Student: One residue stands out on this target: its only tyrosine, sitting in a strand. The target is the HPr-rel-A system PqqD family peptide chaperone from Oxalobacteraceae, possibly just one domain of it, and the binder is an 84-residue minibinder. Here are both chains.
Target: MSKPMIWHIISPLSLHMRVWGNEAVAYDALSGNTHLLSLAAAQVLAKIREAPAHAASLAQVLTDLAPGESIDESHAKLEAILAELAGIFLITPAAP
Starting binder: MRLRIYVEKLDDEGNYLFTIRSGDTIVHESRITLVSLDDPEDLARALLRGLRFVLSVRGYPDVPYEIEADDDFDFDLEDLEEDD

Predicted structure:
């Protein structure tokens, strides 16, 4: 279970992203790295890019993408996505 | 100006390298990774979309380019350019 409350983009001015259908790309101009994302990961990242966000609001993004899933399923997917995005240095948790 | 782009598979873990050249000068290298994208139905199209986006961000949105990939790729990136 994650302890961080609020997620934010590590370097918002260097992050570029675009969505096509059910795929997306994120390009980090500081590192030069490019990441091909699932739609779910892209929508989570985009929500954080709009404003720092709690896990609950991010889980709602996933629920809206797959309305047949329970909120518990959405939270499990979200934890995996957040771990991946943090592991490639796009997002980080911060204290409230 | 015309760019030459070589796509190289770095490992079996979903890591790729695009080397972008103008003449003999490398103008950009981009490591491309897959994130929460377990089995892209069309990896070639996904890679090309990512490349085109990177080119646009770096100031080359309308610059013509040629793509070369090694023979072990499952796709032909050059065929994707003919119908745009």
């Amino acid at each position: 279970m994650s302890k961080p409350m609020i997620w934010h983009i590590i370097s918002p001015l260097s992050l570029h992203m675009r969505v096509w259908g059910n795929e997306a790309v994120a390009y980090d101009a500081l590192s030069g790295n490019t990441h091909l994302l699932s739609l779910a990961a892209a929508q989570v990242l985009a929500k954080i890019r709009e404003a720092p966000a709690h896990a609950a609001s991010l889980a709602q993004v996933l629920t809206d993408l797959a309305p047949g899933e329970s909120i518990d399923e959405s939270h499990a997917k979200l934890e995996a996505i957040l771990a991946e995005l943090a592991g490639i240095f796009l997002i980080t948790p911060a204290a409230p | 100006m015309r760019l030459r782009i070589y796509v190289e598979k770095l490992d079996d873990e979903g890591n790729y390298l695009f080397t972008i050249r103008s003449g003999d000068t490398i103008v950009h290298e981009s490591r491309i990774t897959l994130v929460s994208l377990d089995d892209p139905e069309d990896l070639a199209r996904a890679l090309l979309r990512g490349l085109r986006f990177v080119l646009s961000v770096r100031g080359y949105p309308d610059v013509p380019y040629e793509i070369e990939a090694d023979d072990d790729f499952d796709f032909d990136l050059e065929d994707l350019e003919e119908d745009d």
What surrounds that tyrosine?

Tutor: It is the target's Y27. In the starting model the binder's helix lays F53, V54, V57 and R58 against it, and H28 reaches it from a binder strand. F53 also covers the target's H16, M17, R18 and V25. Beside the helix, binder strand residues 31, 33 and 35 pair backbone to backbone with the target strand around T34 to S38. The structures and the binding effects we discuss are all computed; none is an experimental finding.

Student: The starting design is our first reference, then. Take the mutant with H28F and I32L, both on that strand. How does predicted affinity change?

Tutor: Predicted affinity holds steady, so the reference stays. H28 lies against the target's Y27, while F28 has no steady target contact. At 32, leucine touches T34 and L36 just as isoleucine did. Probably the lost H28 contact was worth little, and the swap at 32 keeps a nonpolar side chain of equal size.

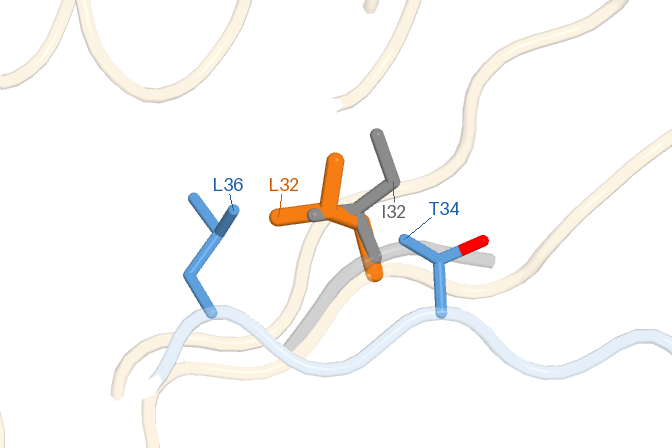
Close-up of I32L beside the target's T34 and L36, with the old side chain in gray, the new one in orange and the target in blue. Only one of the repeated predictions is pictured each time, with dashes for its possible hydrogen bonds; the description keeps to bonds found in a majority of the models.

Student: Next, V35Q in the strand with F53M in the helix. Is this mutant affinity-enhancing, affinity-reducing or neutral?

Tutor: Affinity-reducing by prediction, and by a wide margin; the reference stays. V35 pairs with the target's L36 and S38 through its backbone and touches L37 and I88 with its side chain. F53 covers H16, M17, R18, V25 and Y27. The mutant's modelled pose can't be trusted, so its new contacts are unknown. Polar glutamine probably suits the nonpolar spot at 35 poorly, and methionine lacks the ring of F53, but the two changes aren't separated.

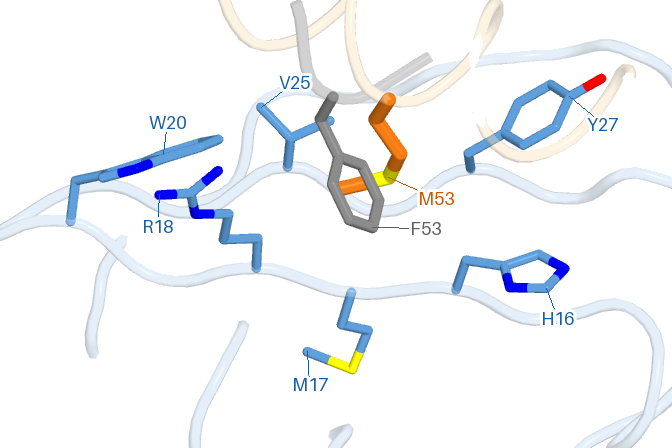
Close-up of F53M with the target's H16, M17, R18, W20, V25 and Y27.

Student: Now V7I, in the first strand, and S36D, in the loop after the pairing strand. Does this mutant weaken or strengthen the grip?

Tutor: It strengthens the predicted grip, so both changes are carried forward. Residue 7 has no steady target contact before or after. At 36, the backbone hydrogen bonds to the target's S38 and E84 remain. The serine side chain bonded to E84; the aspartate bonds to S38 instead and also touches S38 and I81. It does sit near E84, a like charge, but the added contacts seem to outweigh that.

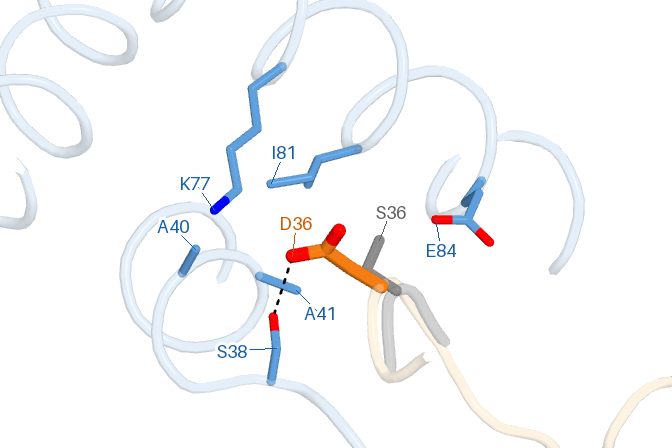
Close-up of S36D with the target's S38, A40, A41, K77, I81 and E84.

Student: On that new reference, L34I in the strand and R58Y in the helix. Which direction does predicted binding take?

Tutor: Sharply downward, so the reference is kept. L34 rests on the target's L36; I34 only grazes L36 and E84. Y58 keeps both the hydrogen bond and the contact that R58 makes with Y27. Elsewhere, binder D42 comes close to the target's E23, another acid, while T33 gains H35 and R45 gains E23. These contacts don't account for so large a predicted loss.

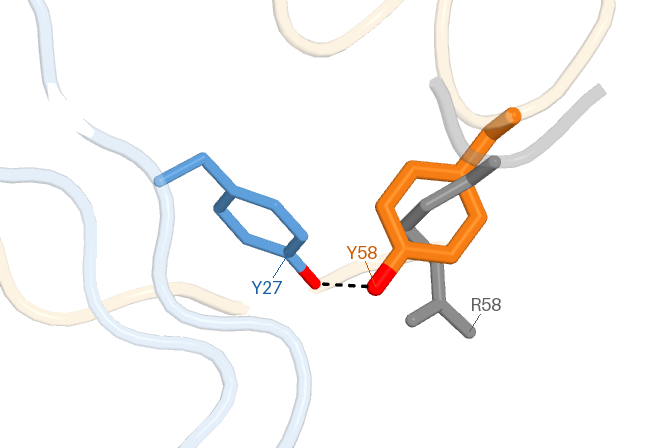
Close-up of R58Y with the target's Y27.

Student: Three changes now: F18N in the second strand, with H28L and L34M in the third. What happens to predicted affinity?

Tutor: Predicted affinity falls a long way, and the reference stays. F18 has no steady target contact to lose, H28 touches Y27, and L34 rests on L36. No reliable pose is available for this mutant, so the contacts can't explain the drop or assign it to one change.

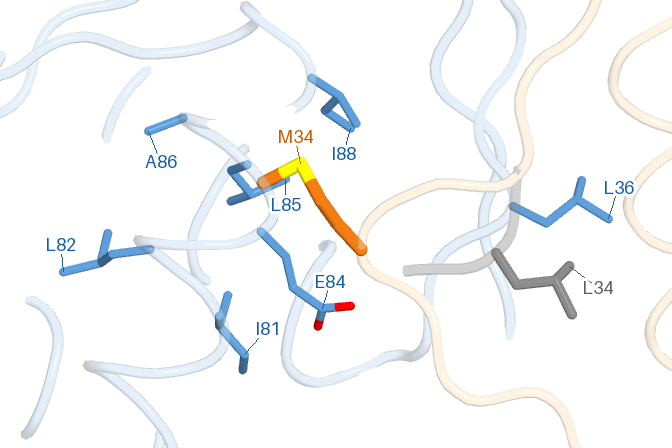
Close-up of L34M, laid onto the earlier design's pose, with the target's L36, I81, L82, E84, L85, A86 and I88.

Student: Then E41S and G50K, both in the helix. How would you classify this mutant?

Tutor: Affinity-reducing in the predictions, so neither change is kept. E41 only grazes the target's N22 and E23, and S41 loses even that. K50 gains contact with W20 and V25, where G50 merely brushed V25 and L36. R58 also gains a hydrogen bond to the G32 backbone, and L43 reaches L36. Against this, H28 loses Y27, S30 loses its hydrogen bond to T34, and the D36 backbone loses its bond to S38. Perhaps lysine's bulk, where glycine had no side chain, disturbs the fit.

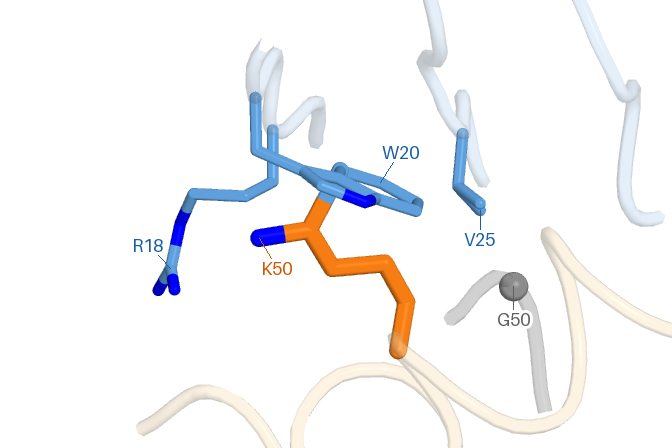
Close-up of G50K, with the old binder laid onto the new pose, beside the target's R18, W20 and V25.

Student: What about D36E in the loop, with R49Y and V57F in the helix? Weaker or stronger grip?

Tutor: Much weaker, by prediction, and the reference stands. E36 keeps its contact with the target's I81 but loses every hydrogen bond D36 made to S38 and E84. Y49 still lies on W20, and F57 still touches H16 and Y27. R45 gains a salt bridge with E23, yet S30 loses its bond to T34 and F53 loses M17. The longer acid may fit the loop less well, though three changes came together.

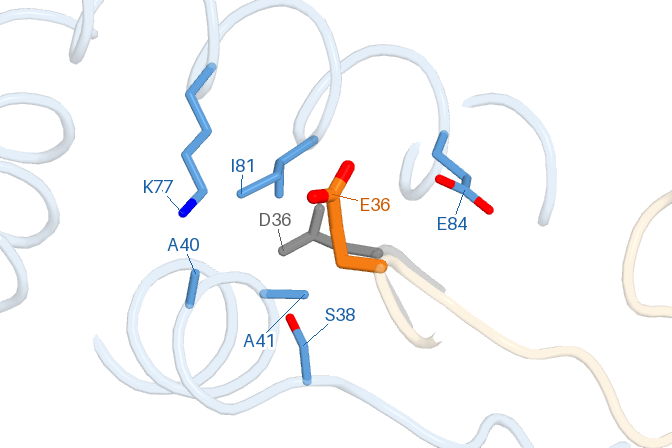
Close-up of D36E with the target's S38, A40, A41, K77, I81 and E84.

Student: F18W in the second strand and E41L in the helix: which way does binding move?

Tutor: No clear direction is predicted, so the reference remains. W18 now touches the target's T34, which F18 didn't reach. L41 gives up the faint contact of E41 with N22 and E23, and F53 loses its contact with Y27. The gain and the losses may simply cancel.

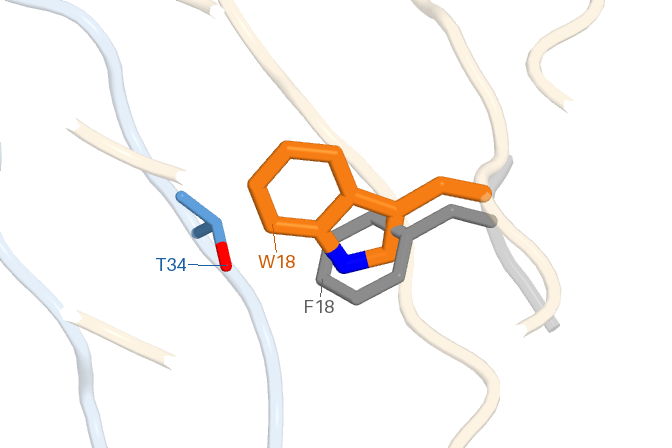
Close-up of F18W with the target's T34.

Student: Now S30A in the strand and V54T in the helix. Describe the change in predicted affinity.

Tutor: Predicted affinity rises, and both changes join the reference. S30 bonds through its side chain to the target's G32 backbone and to T34. A30 can't do that, and rests on G32 and N33 instead. T54 keeps V54's contact with Y27 and adds a hydrogen bond to T34. H28 loses Y27. One reading is that T54 takes over the polar partnership with T34, but the pair was tested only together.

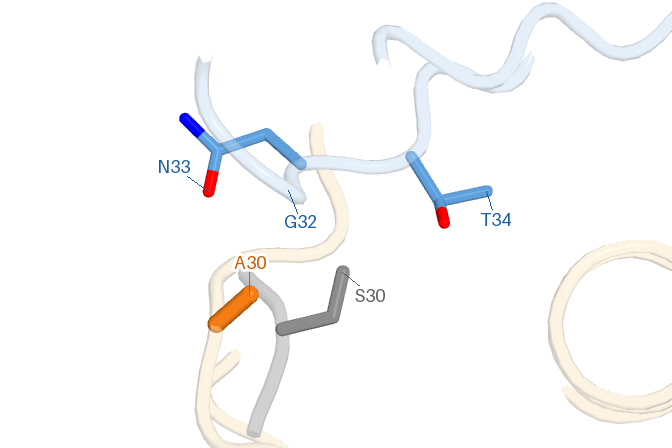
Close-up of S30A with the target's G32, N33 and T34.

Student: From there, L34V in the strand, plus A46T and L47M in the helix. Enhancing, reducing or neutral?

Tutor: Affinity-enhancing, as predicted, so all three are carried forward. V34 only brushes the target's L36 and E84, less than L34 did. T46 and M47 both rest firmly on L36, where A46 and L47 made only slight contact. T33 also reaches I88, and R45 reaches E23. Fuller cover of the nonpolar L36 may be what helps, though no single change can take the credit.

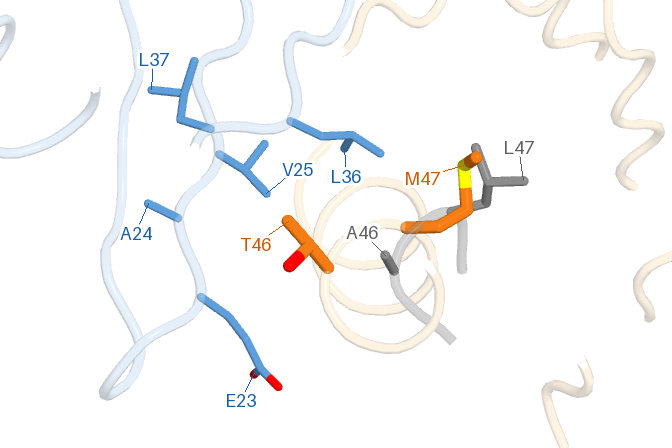
Close-up of A46T and L47M with the target's E23, A24, V25, L36 and L37.

Student: Next, I26V in the strand and L43I in the helix. Does the grip change?

Tutor: Essentially not, in the predictions; the reference stays. Residue 26 has no steady target contact with either side chain, and residue 43 only grazes the target's L36 both times. Small nonpolar swaps at places that hardly meet the target would be expected to matter little.

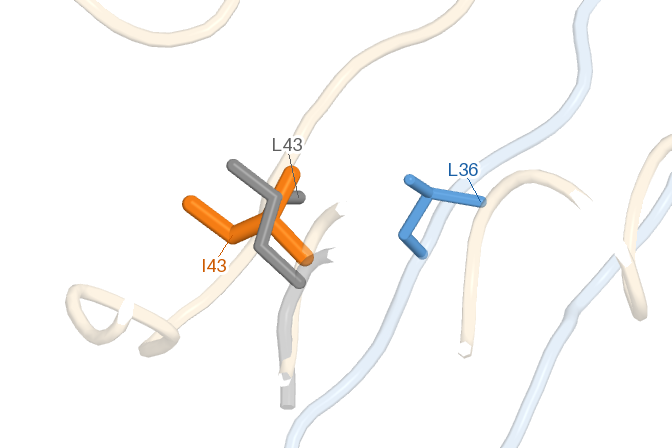
Close-up of L43I with the target's L36.

Student: R31I in the strand, L37F in the loop and R49L in the helix. Which direction?

Tutor: Downward, the predictions say, and the reference is kept. I31 retains the backbone bonds to the target's N33 and T34. F37 keeps L36 and S38 and adds the target's L37. L49 still touches W20 and E23, but R49's salt bridge with E23 is gone. A30 also loses G32, and V35 loses L85. The missing salt bridge is an obvious suspect, but these contacts can't show which change does the harm.

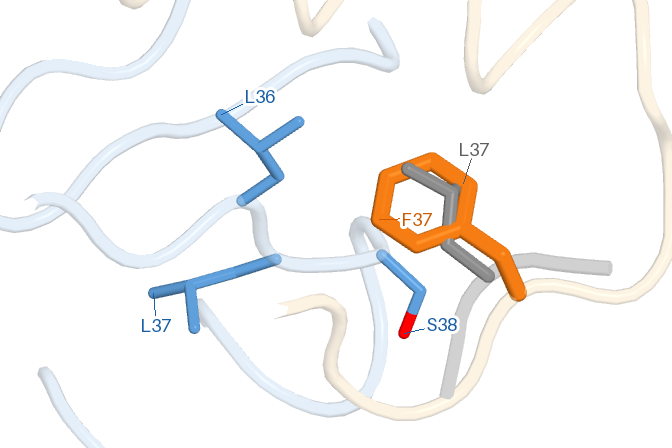
Close-up of L37F with the target's L36, L37 and S38.

Student: And L17R with Y65F, each in a strand away from the interface?

Tutor: Predicted affinity holds steady, and the reference is unchanged. Neither position has a steady target contact before or after. With no contact altered, a neutral result is what one would expect.

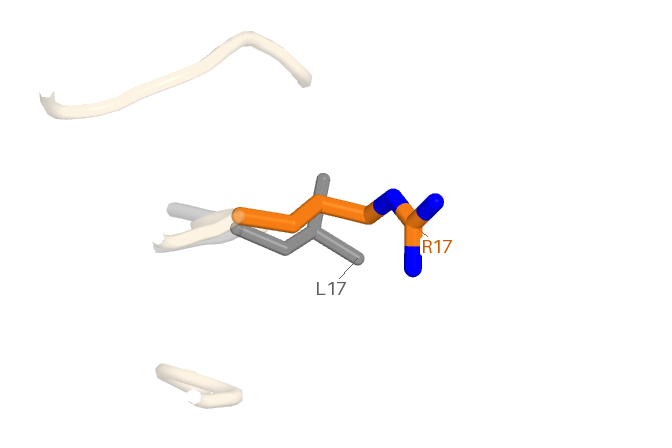
Close-up of L17R, with no target residue near enough to be drawn.

Student: How do you classify D42Q and L43I in the helix together with D72N in a loop?

Tutor: Neutral, by prediction, so the reference stays. Q42's side chain gains a hydrogen bond to the backbone of the target's N22, which D42 didn't touch. I43 still only skims L36, and residue 72 stays clear of the target. Meanwhile T33 loses I88, V35 loses L85 and R45 loses its contact with E23. Those losses may offset the new bond.

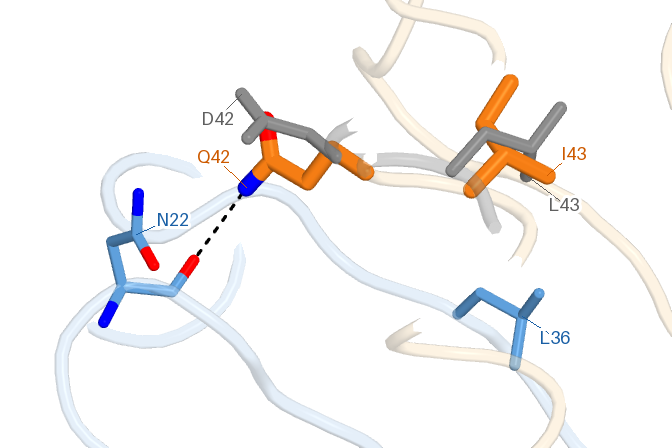
Close-up of D42Q and L43I with the target's N22 and L36.

Student: T33W in the strand and T54Q in the helix: stronger or weaker?

Tutor: Far weaker in the predictions, and the reference stands. W33 keeps the backbone pairing with the target's T34 and L36, and touches N33, H35 and I88, but loses T33's hydrogen bond to H35. Q54 bonds to T34 and the G32 backbone, yet gives up Y27. V34 gains L36, while H28 and A30 both lose G32. The large tryptophan may crowd its neighbors, although T54Q could share the blame.

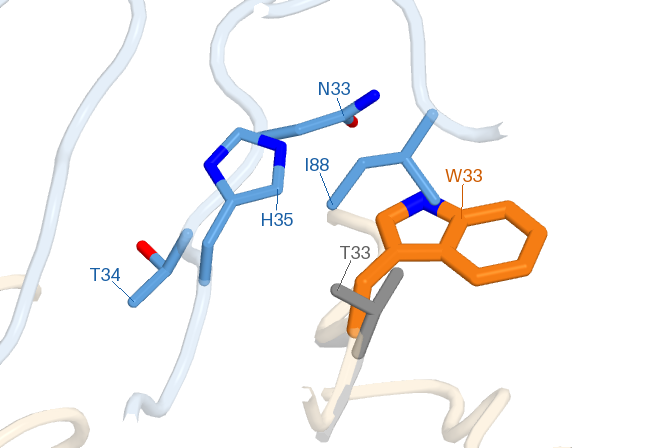
Close-up of T33W with the target's N33, T34, H35 and I88.

Student: R31S in the strand with D36S in the loop, which puts serine back at 36. Which way now?

Tutor: Downward again, by prediction, so the reference keeps R31 and D36. S31 holds the same backbone bonds to the target's N33 and T34. S36 hydrogen-bonds to E84, but the bonds to S38, the backbone bond to E84 and the contact with I81 all disappear. T33 loses I88 and V35 loses L85. This fits the idea that aspartate's partnership with S38 helps, though R31S came along too.

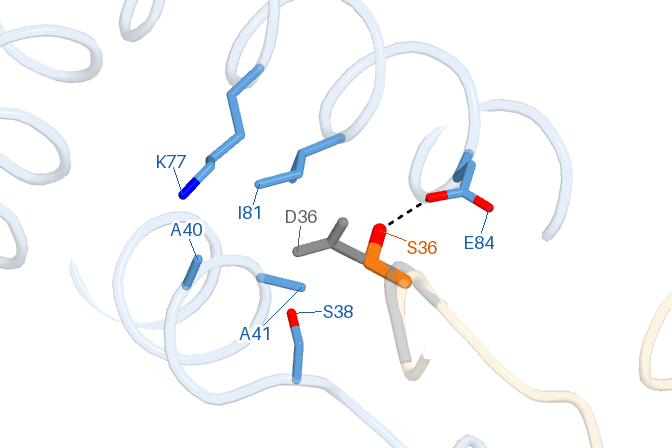
Close-up of D36S with the target's S38, A40, A41, K77, I81 and E84.

Student: R4T in the first strand, and D42Q again in the helix. What does affinity do?

Tutor: Predicted affinity holds steady, and the reference stays. Residue 4 has no steady target contact either way. Q42 again bonds to the backbone of the target's N22, without a predicted gain. That polar bond probably adds little here.

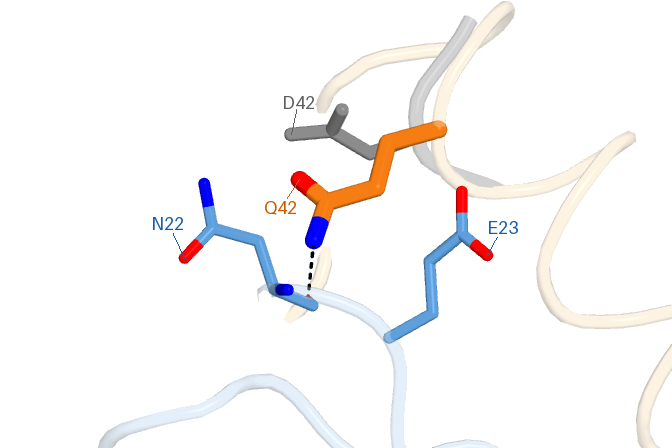
Close-up of D42Q with the target's N22 and E23.

Student: V34P in the strand, F53I in the helix and D83K in the tail. Your classification?

Tutor: Affinity-reducing, with a large predicted drop; the reference is kept. P34 grazes the target's L36 and E84 just as V34 does. I53 keeps R18, W20 and V25 but loses H16, M17 and Y27. K83 loses a faint contact with W20, T33 loses H35 and I88, and R58 loses its hydrogen bond to Y27. Isoleucine has no aromatic ring to spread over this patch, which may explain part of the fall.

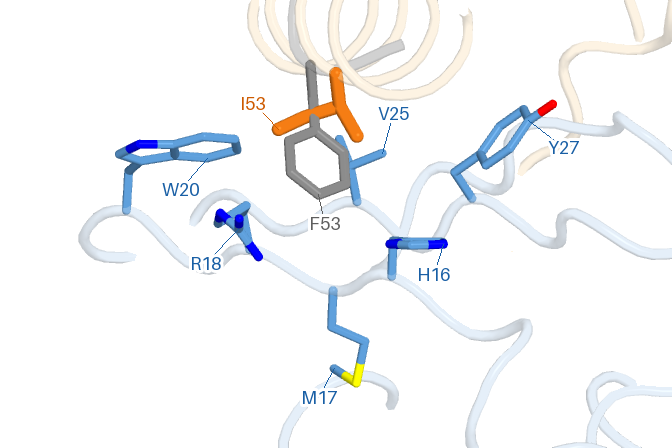
Close-up of F53I with the target's H16, M17, R18, W20, V25 and Y27.

Student: And L37I in the loop with R49L in the helix?

Tutor: No meaningful change in grip is predicted, so the reference stays. I37 keeps the target's L36 and S38 and adds L37. L49 keeps its contact with W20 and E23 but loses the salt bridge. Retained nonpolar contact may make up for the lost charge pair, so R49L looks a less likely culprit in the earlier mutant that carried it.

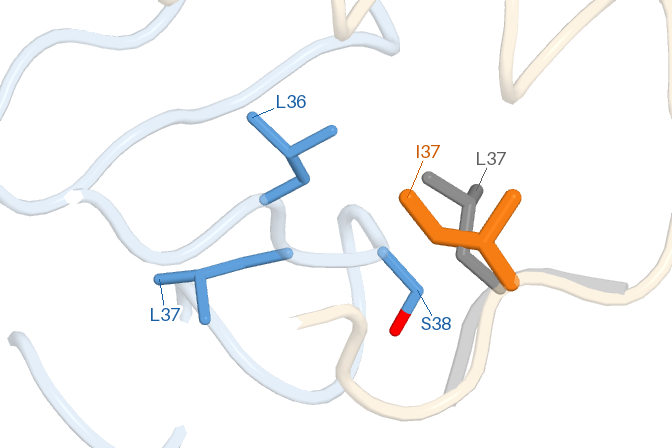
Close-up of L37I with the target's L36, L37 and S38.

Student: So which design is the overall best?

Tutor: The reference carrying V7I, S30A, L34V, S36D, A46T, L47M and V54T. It is predicted to bind far better than the starting design, and its modelled interface is confident.
Final binder: MRLRIYIEKLDDEGNYLFTIRSGDTIVHEARITVVDLDDPEDLARTMLRGLRFTLSVRGYPDVPYEIEADDDFDFDLEDLEEDD

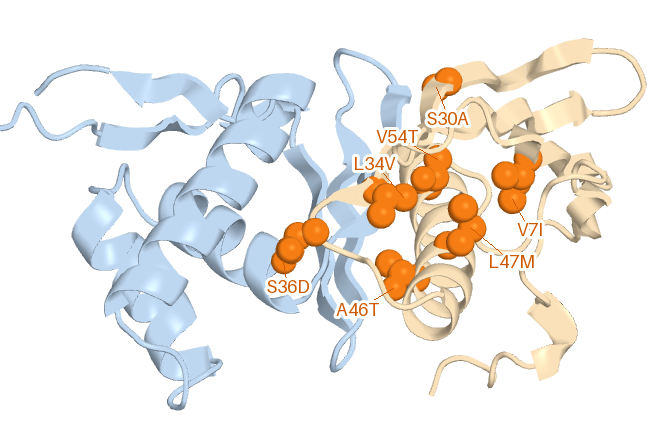
The whole final complex, with the target in pale blue, the binder in pale orange and the side chains that differ from the start as orange spheres.

Student: What does this target want from a binder?

Tutor: The predictions favor an aromatic side chain at 53, over the target's H16, M17, W20, V25 and Y27. Methionine and isoleucine there both appeared in mutants that fell badly, though never alone. V57 and R58 complete the cover of Y27, and T54 adds a hydrogen bond to T34.

Along the strand, keep the backbone pairing and modest side chains: alanine at 30, threonine at 33, valine at 35. Tryptophan at 33 and glutamine at 35 each came with large predicted losses, in company. At 34, valine belongs to a favored set, while isoleucine, methionine and proline all sat in poor ones, for reasons the contacts leave open.

At 36, aspartate is the best supported choice: serine and glutamate both came with losses. At 37, leucine or isoleucine serves; phenylalanine is unresolved. T46 and M47 give L36 nonpolar cover.

The target's E23 welcomes positive charge from R45 and R49, though leucine at 49 seems tolerated. Be wary of bulk at 50, and don't expect much from polishing 42 or 43, or positions that never meet the target. Most changes were tested in groups, so treat these as leanings until single changes, and experiments, check them.